User: An arginine sits beside a largely hydrophobic site on my target, general odorant-binding protein 56h-like from Anastrepha.

Target: MRLLQRHHVINSAELVLLLAKSAIIDAATLEMLNNCREENNVSEKELGQYMANKLDAADSTHNFKCFVKCTIEKFGFYKNNMLDEVLATKFIMDNAKDKQSNVESVKDVIKKCNQMKGADACDTASQIVSCFVKAELKVFQ

Starting minibinder: MTLEEVAATAKDPEAFKEASAAYEEELLRRLDEEDSPETRKDLENLYLVMIYYGYFINPGALQ

The two are predicted to dock like this:
Amino acid sequence: MRLLQRHHVINSAELVLLLAKSAIIDAATLEMLNNCREENNVSEKELGQYMANKLDAADSTHNFKCFVKCTIEKFGFYKNNMLDEVLATKFIMDNAKDKQSNVESVKDVIKKCNQMKGADACDTASQIVSCFVKAELKVFQ
Amino acid sequence: MTLEEVAATAKDPEAFKEASAAYEEELLRRLDEEDSPETRKDLENLYLVMIYYGYFINPGALQ
């Protein structure tokens, strides 16, 4: 609409307001993701290569794995190199409201995935997330 | 196309995949014509939204 008039450059504040209206992601969440990207030296090219290869976090670069760890820590459901069972369950159930959810299955998946251990803390976080994403595909399909 | 328009398709995973791919192609084309910080930032934001969507909102939807 008029915010996209020719040659108008959307600044960070305008982008934040537009995303808040879309209801998919709020401004604070996008800012948090970008902060984690910067802290862990993940370029837009690396993000694009990750997306193009359709790789999961467990097969990605070290910097991307640390980006993943940063994001789940900032969301508040990852502590002490594991998913917090209460907070992670709540986060998942809040975001999957359109599906018939099985709370016990989600809790069981979290317990299973929390047993993953990688070569370092970033790899551990990435293996846990990869485990969870793969299990979510099976449980909610 | 805009990031807002891509984000507005989120409730339909196939629509989101199409919109995100189309916007990515547009941004890459602009970047190839002129390597600008603004276009790079737009592309970064698109990728962050896509990752968030596929990890946390609808896991596996972009696979």

How do they meet?

Expert: The target's Arg37 forms a salt bridge with binder Glu44. That residue lies on the binder's third helix, which supplies most of the interface, while the first helix touches target Ile24. All structures and binding outcomes here are predictions, with no measurements behind them. Each mutant is compared with its parent, the best design up to that point.

User: What happens to the binder with isoleucine in place of Thr2, tyrosine in place of Ala7 and Ile57, and histidine in place of Tyr47?

Expert: The combination is computed to be strongly unfavorable. No reliable pose emerges. In the parent, Ala7 touches target Ile24, Tyr47 lies against target Leu47, Gly48 and Met51, and Ile57 meets target Asn95. The blame cannot be assigned to one mutation.

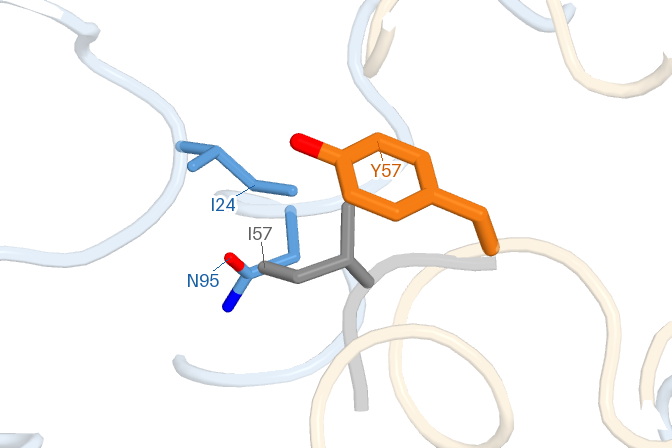
Tyrosine in place of Ile57, overlaid on the parent's pose near target Ile24 and Asn95, with the old side chain gray, the new orange and target residues blue. In every panel, a dashed line is a polar contact in that particular model; a bond that most other predictions lack is treated as absent in the text.

User: Tryptophan in place of Phe56, on the third helix?

Expert: This is expected to reduce affinity. Both rings contact target Ile72, Phe77 and Phe91, but tryptophan trades Phe75 for Val129, and binder Pro59 loses target Val133. The larger ring may fit this aromatic pocket less well.

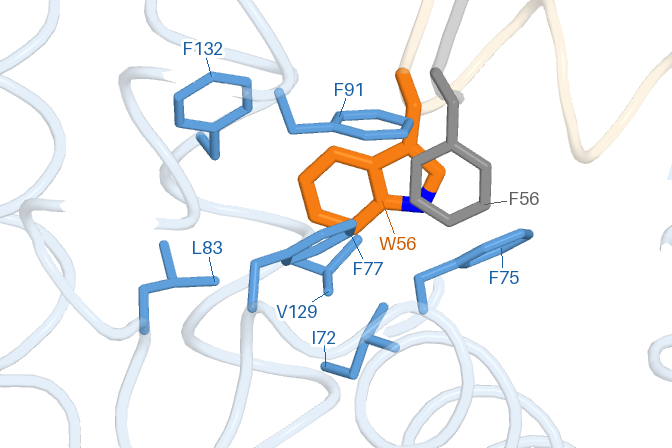
Tryptophan in place of Phe56, among target Phe75, Phe77, Phe91 and Val129.

User: Tyrosine in place of Ala8, tryptophan in place of Ile51 and Tyr55, and methionine in place of Tyr52?

Expert: Affinity is expected to fall sharply. The complex has no dependable model. Ile51, Tyr52 and Tyr55 all face the target in the parent, so crowding is plausible, though unproven.

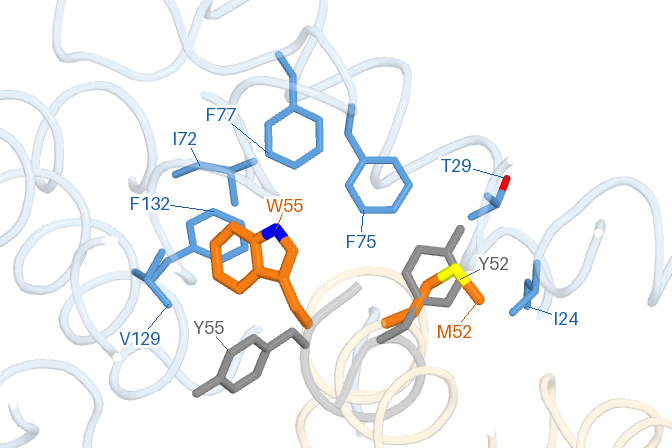
Tryptophan in place of Tyr55 and methionine in place of Tyr52, near target Thr29, Phe75 and Val129.

User: Isoleucine in place of Tyr55 alone?

Expert: That is computed to be favorable. A hydrogen bond to target Tyr50 gives way to packing against target Val129, and binder Ile51 gains target Leu47 and Tyr50. A compact aliphatic side chain may let the helix settle better. This mutant becomes the parent.

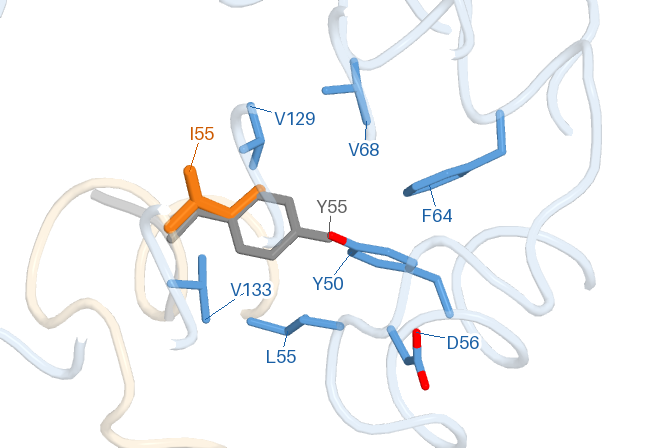
Isoleucine in place of Tyr55, near target Tyr50 and Val129.

User: Proline in place of Leu48, valine in place of Ile55, phenylalanine in place of Asn58 and arginine in place of Gln63?

Expert: Together they are expected to reduce affinity greatly. No convincing pose remains. Proline is a suspect, since it disrupts helices and replaces a leucine nestled among target Leu30, Leu33, Leu47 and Phe67, but it is not tested alone.

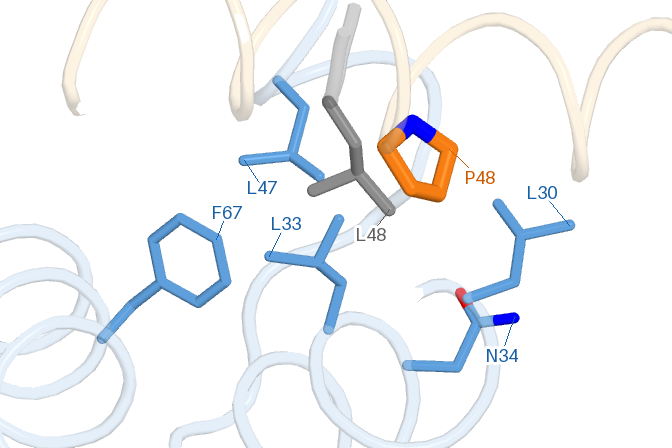
Proline in place of Leu48, near target Leu30, Leu33 and Phe67.

User: Phenylalanine in place of Leu62, in the binder's tail?

Expert: It is expected to enhance affinity greatly. Both residues touch target Met51, but an aromatic face may suit the sulfur-containing side chain better. Binder Gln63 also gains a hydrogen bond to the backbone of target Lys54. The mutation is carried forward.

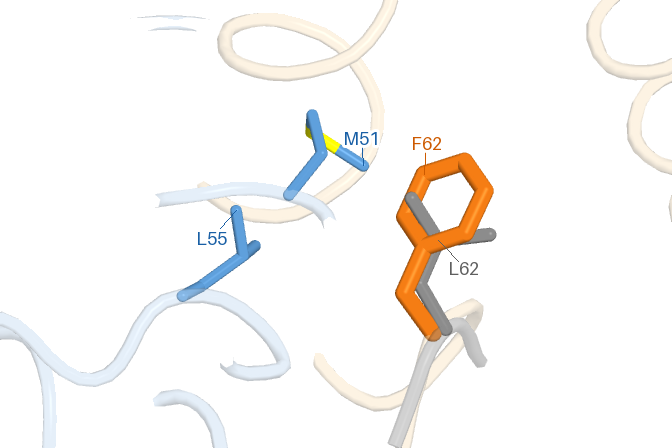
Phenylalanine in place of Leu62, beside target Met51 and Leu55.

User: Threonine in place of Ser36?

Expert: The change is computed to be neutral. Neither residue in this loop makes lasting contact with the target, and serine stays.

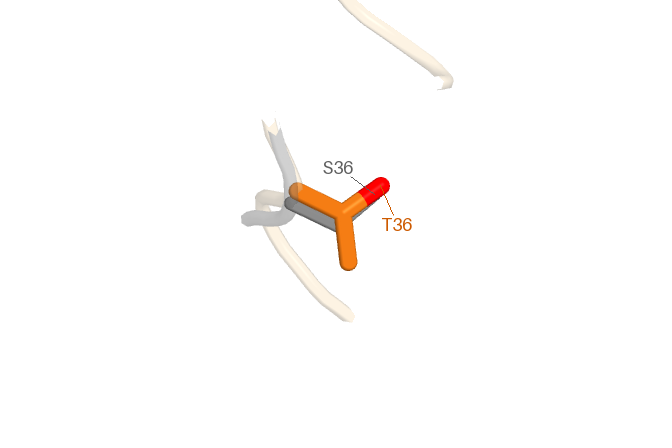
Threonine in place of Ser36, with no target residue close enough to show.

User: Asparagine in place of Tyr47?

Expert: This one is computed to be highly unfavorable. Asparagine hydrogen-bonds to target Glu44 and still touches target Leu47, but loses Gly48 and Met51. Binder Arg40 also loses its salt bridge to target Glu44. The new bond apparently cannot replace the ring's broad coverage.

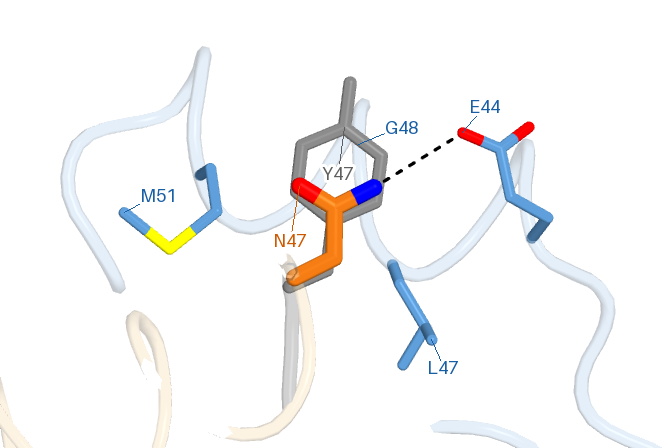
Asparagine in place of Tyr47, near target Glu44, Leu47, Gly48 and Met51.

User: Isoleucine in place of Ala7, lysine in place of Leu28, arginine in place of Lys41 and aspartate in place of Asn45?

Expert: The set is expected to enhance affinity. Ile7, on the first helix, reaches target Ile25, while Lys28 makes no steady contact. Asp45 keeps the hydrogen bond to target Asn34, whereas Arg41 loses lysine's bond to it and remains near the like-charged target Arg37. Binder Tyr52 gains a hydrogen bond to target Asn95. No single mutation can be credited, and all four enter the parent.

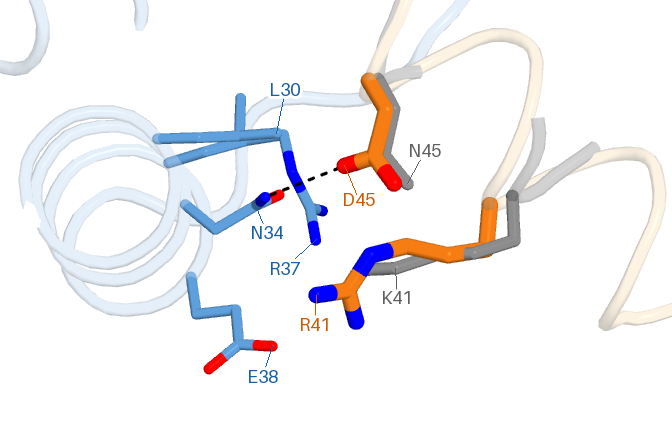
Aspartate in place of Asn45 and arginine in place of Lys41, near target Asn34 and Arg37.

User: Valine in place of Ile55, by itself?

Expert: Affinity is expected to stay about the same. Valine keeps the contacts with target Val129 and Val133, so either branched side chain seems adequate. Isoleucine remains.

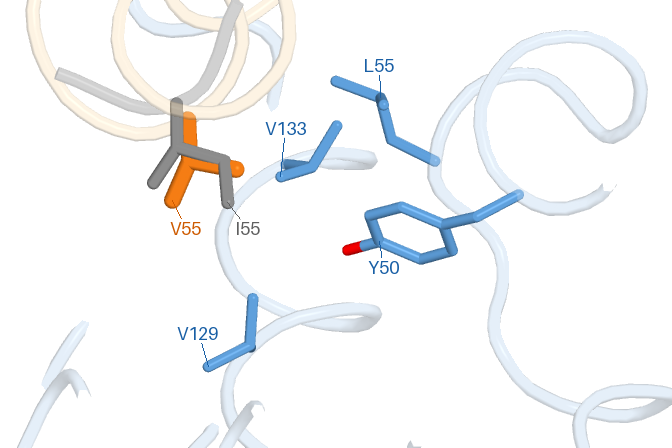
Valine in place of Ile55, near target Val129 and Val133.

User: Histidine in place of Arg41?

Expert: Little difference in affinity is predicted. Histidine only grazes target Asn34 and Arg37, and removing the like-charge pairing brings no evident benefit. The parent keeps arginine.

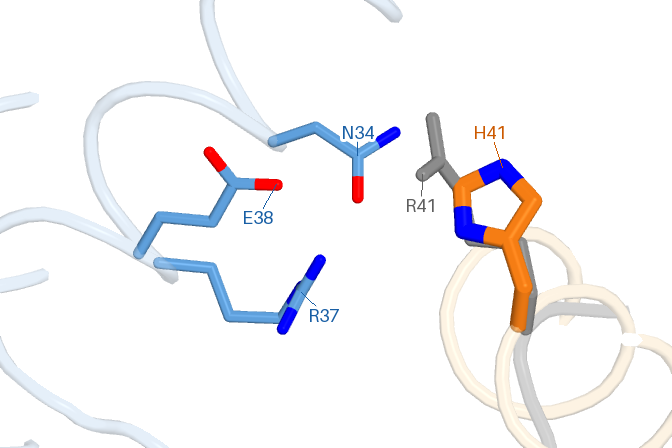
Histidine in place of Arg41, near target Asn34 and Arg37.

User: Proline in place of Ile51?

Expert: A large reduction in affinity is expected. The binder cannot be placed reliably. Isoleucine rests against target Leu47, Tyr50 and Met51, and proline probably both sacrifices that packing and distorts the helix.

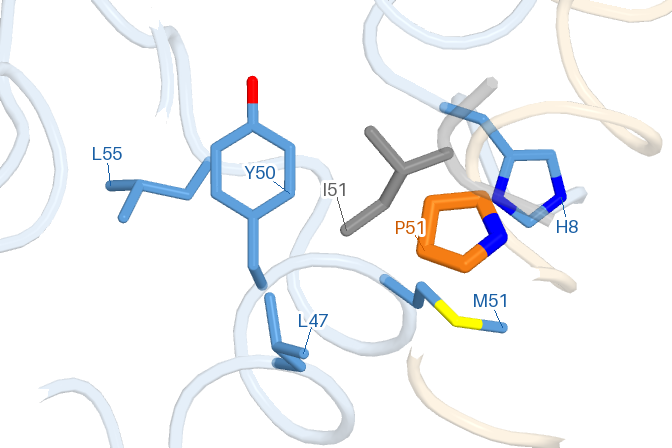
Proline in place of Ile51, near target Leu47, Tyr50 and Met51.

User: Asparagine in place of Phe56?

Expert: It is computed to be very unfavorable. No trustworthy pose is found. A small polar amide is presumably a poor filling for the pocket of target Phe75, Phe77 and Phe91.

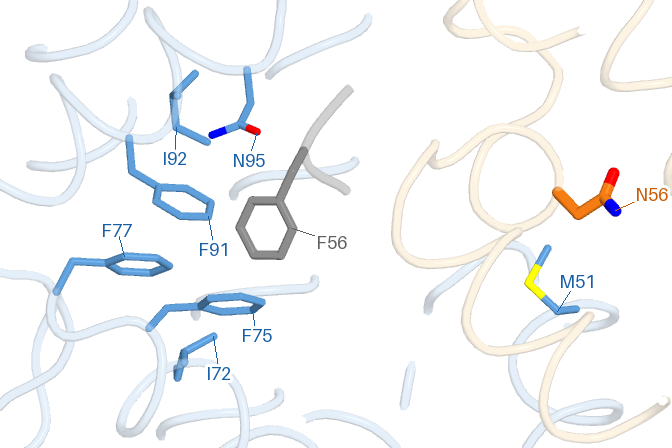
Asparagine in place of Phe56, overlaid on the parent's pose near target Phe75, Phe77 and Phe91.

User: Glutamate in place of Arg40 and Tyr53, lysine in place of Arg41, and asparagine in place of Phe62?

Expert: These are expected to reduce affinity markedly. Glu40 turns a salt bridge with target Glu44 into a like-charge encounter, Glu53 loses target Ile24, and Asn62 leaves target Met51 for Leu55. Lys41 only brushes target Asn34. Several of these could contribute.

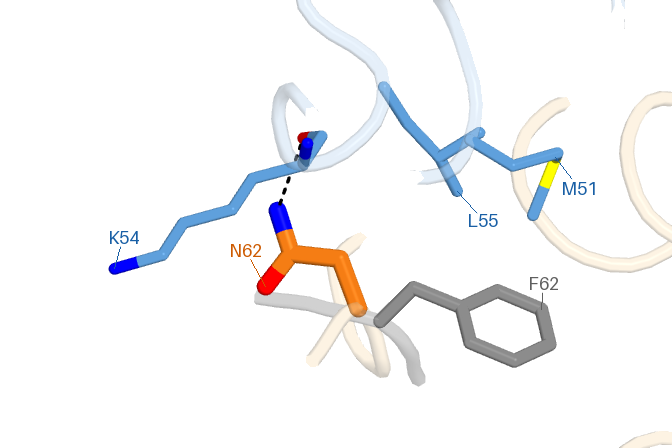
Asparagine in place of Phe62, near target Met51, Lys54 and Leu55.

User: Glycine in place of Glu44, phenylalanine in place of Asp45, and valine in place of Leu48 and Ile55?

Expert: This mutant is computed to be strongly unfavorable. Gly44 forfeits the salt bridge with target Arg37, Phe45 loses the hydrogen bond to target Asn34, and Val48 no longer reaches target Leu30, Asn34 or Phe67. Val55 is neutral alone, so the cause likely lies among the others.

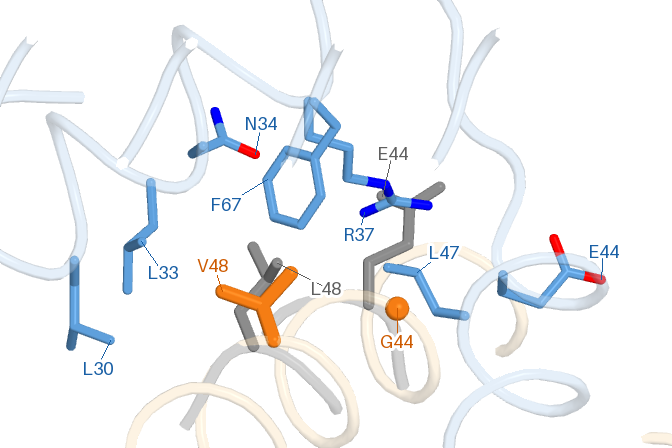
Valine in place of Leu48 and glycine in place of Glu44, near target Leu30, Arg37 and Phe67.

User: Glutamine in place of Ile57?

Expert: Affinity is expected to drop. Glutamine still touches target Ile24 but loses Asn95, suggesting that a branched hydrophobic side chain fits between them better.

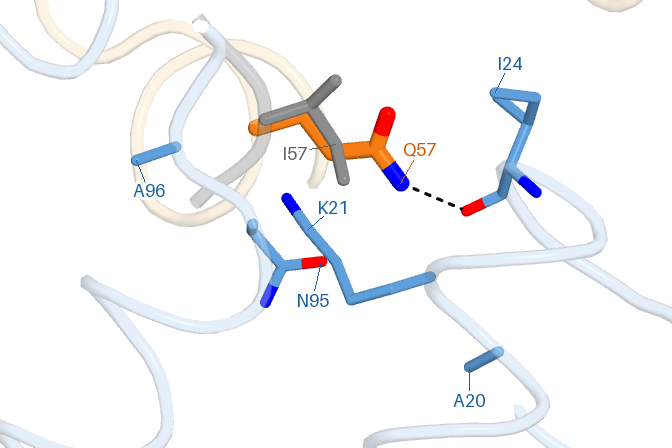
Glutamine in place of Ile57, near target Ile24 and Asn95.

User: Aspartate in place of Tyr47?

Expert: That is computed to be severely unfavorable. No credible pose results. As with asparagine, the ring is gone, and the negative charge may also repel target Glu44.

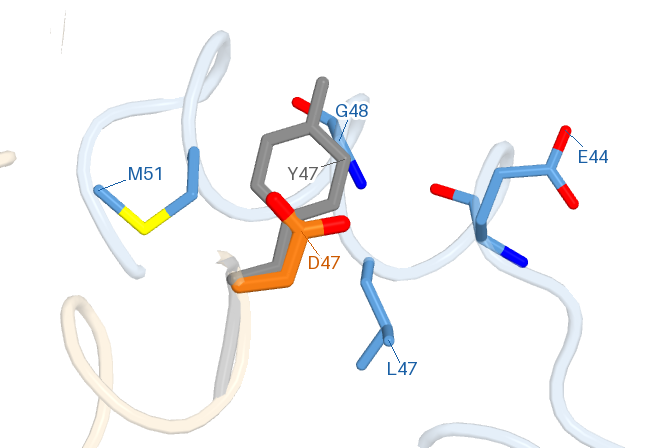
Aspartate in place of Tyr47, overlaid on the parent's pose near target Glu44, Leu47 and Met51.

User: Which design is best overall, and what does this target want?

Expert: The best carries Ile7, Lys28, Arg41, Asp45, Ile55 and Phe62. It is expected to enhance affinity greatly over the start, and its interface is modelled with confidence.

Final sequence: MTLEEVIATAKDPEAFKEASAAYEEELKRRLDEEDSPETRRDLEDLYLVMIYYGIFINPGAFQ

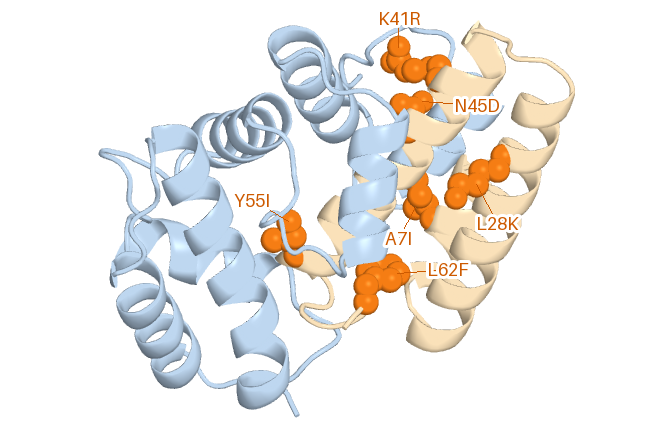
The final complex, with the target pale blue, the binder pale orange and side chains that differ from the start as orange spheres.

The predictions favor an intact third helix with a closely fitted hydrophobic face. On the binder, that means Tyr47 and Ile51 against target Leu47 and Met51, Phe56 in the aromatic pocket, isoleucine or valine at 55 against target Val129 and Val133, and Ile57 beside target Ile24. In the tail, Phe62 covers target Met51.

Binder Leu48 and Tyr52, and the salt bridges from binder Arg40 to target Glu44 and binder Glu44 to target Arg37, also look worth keeping, though none is mutated alone. Binder positions 36 and 41 tolerate the single changes tried. The predictions argue against proline within the third helix, small polar residues at 47 or 56, tryptophan at 56 and glutamine at 57.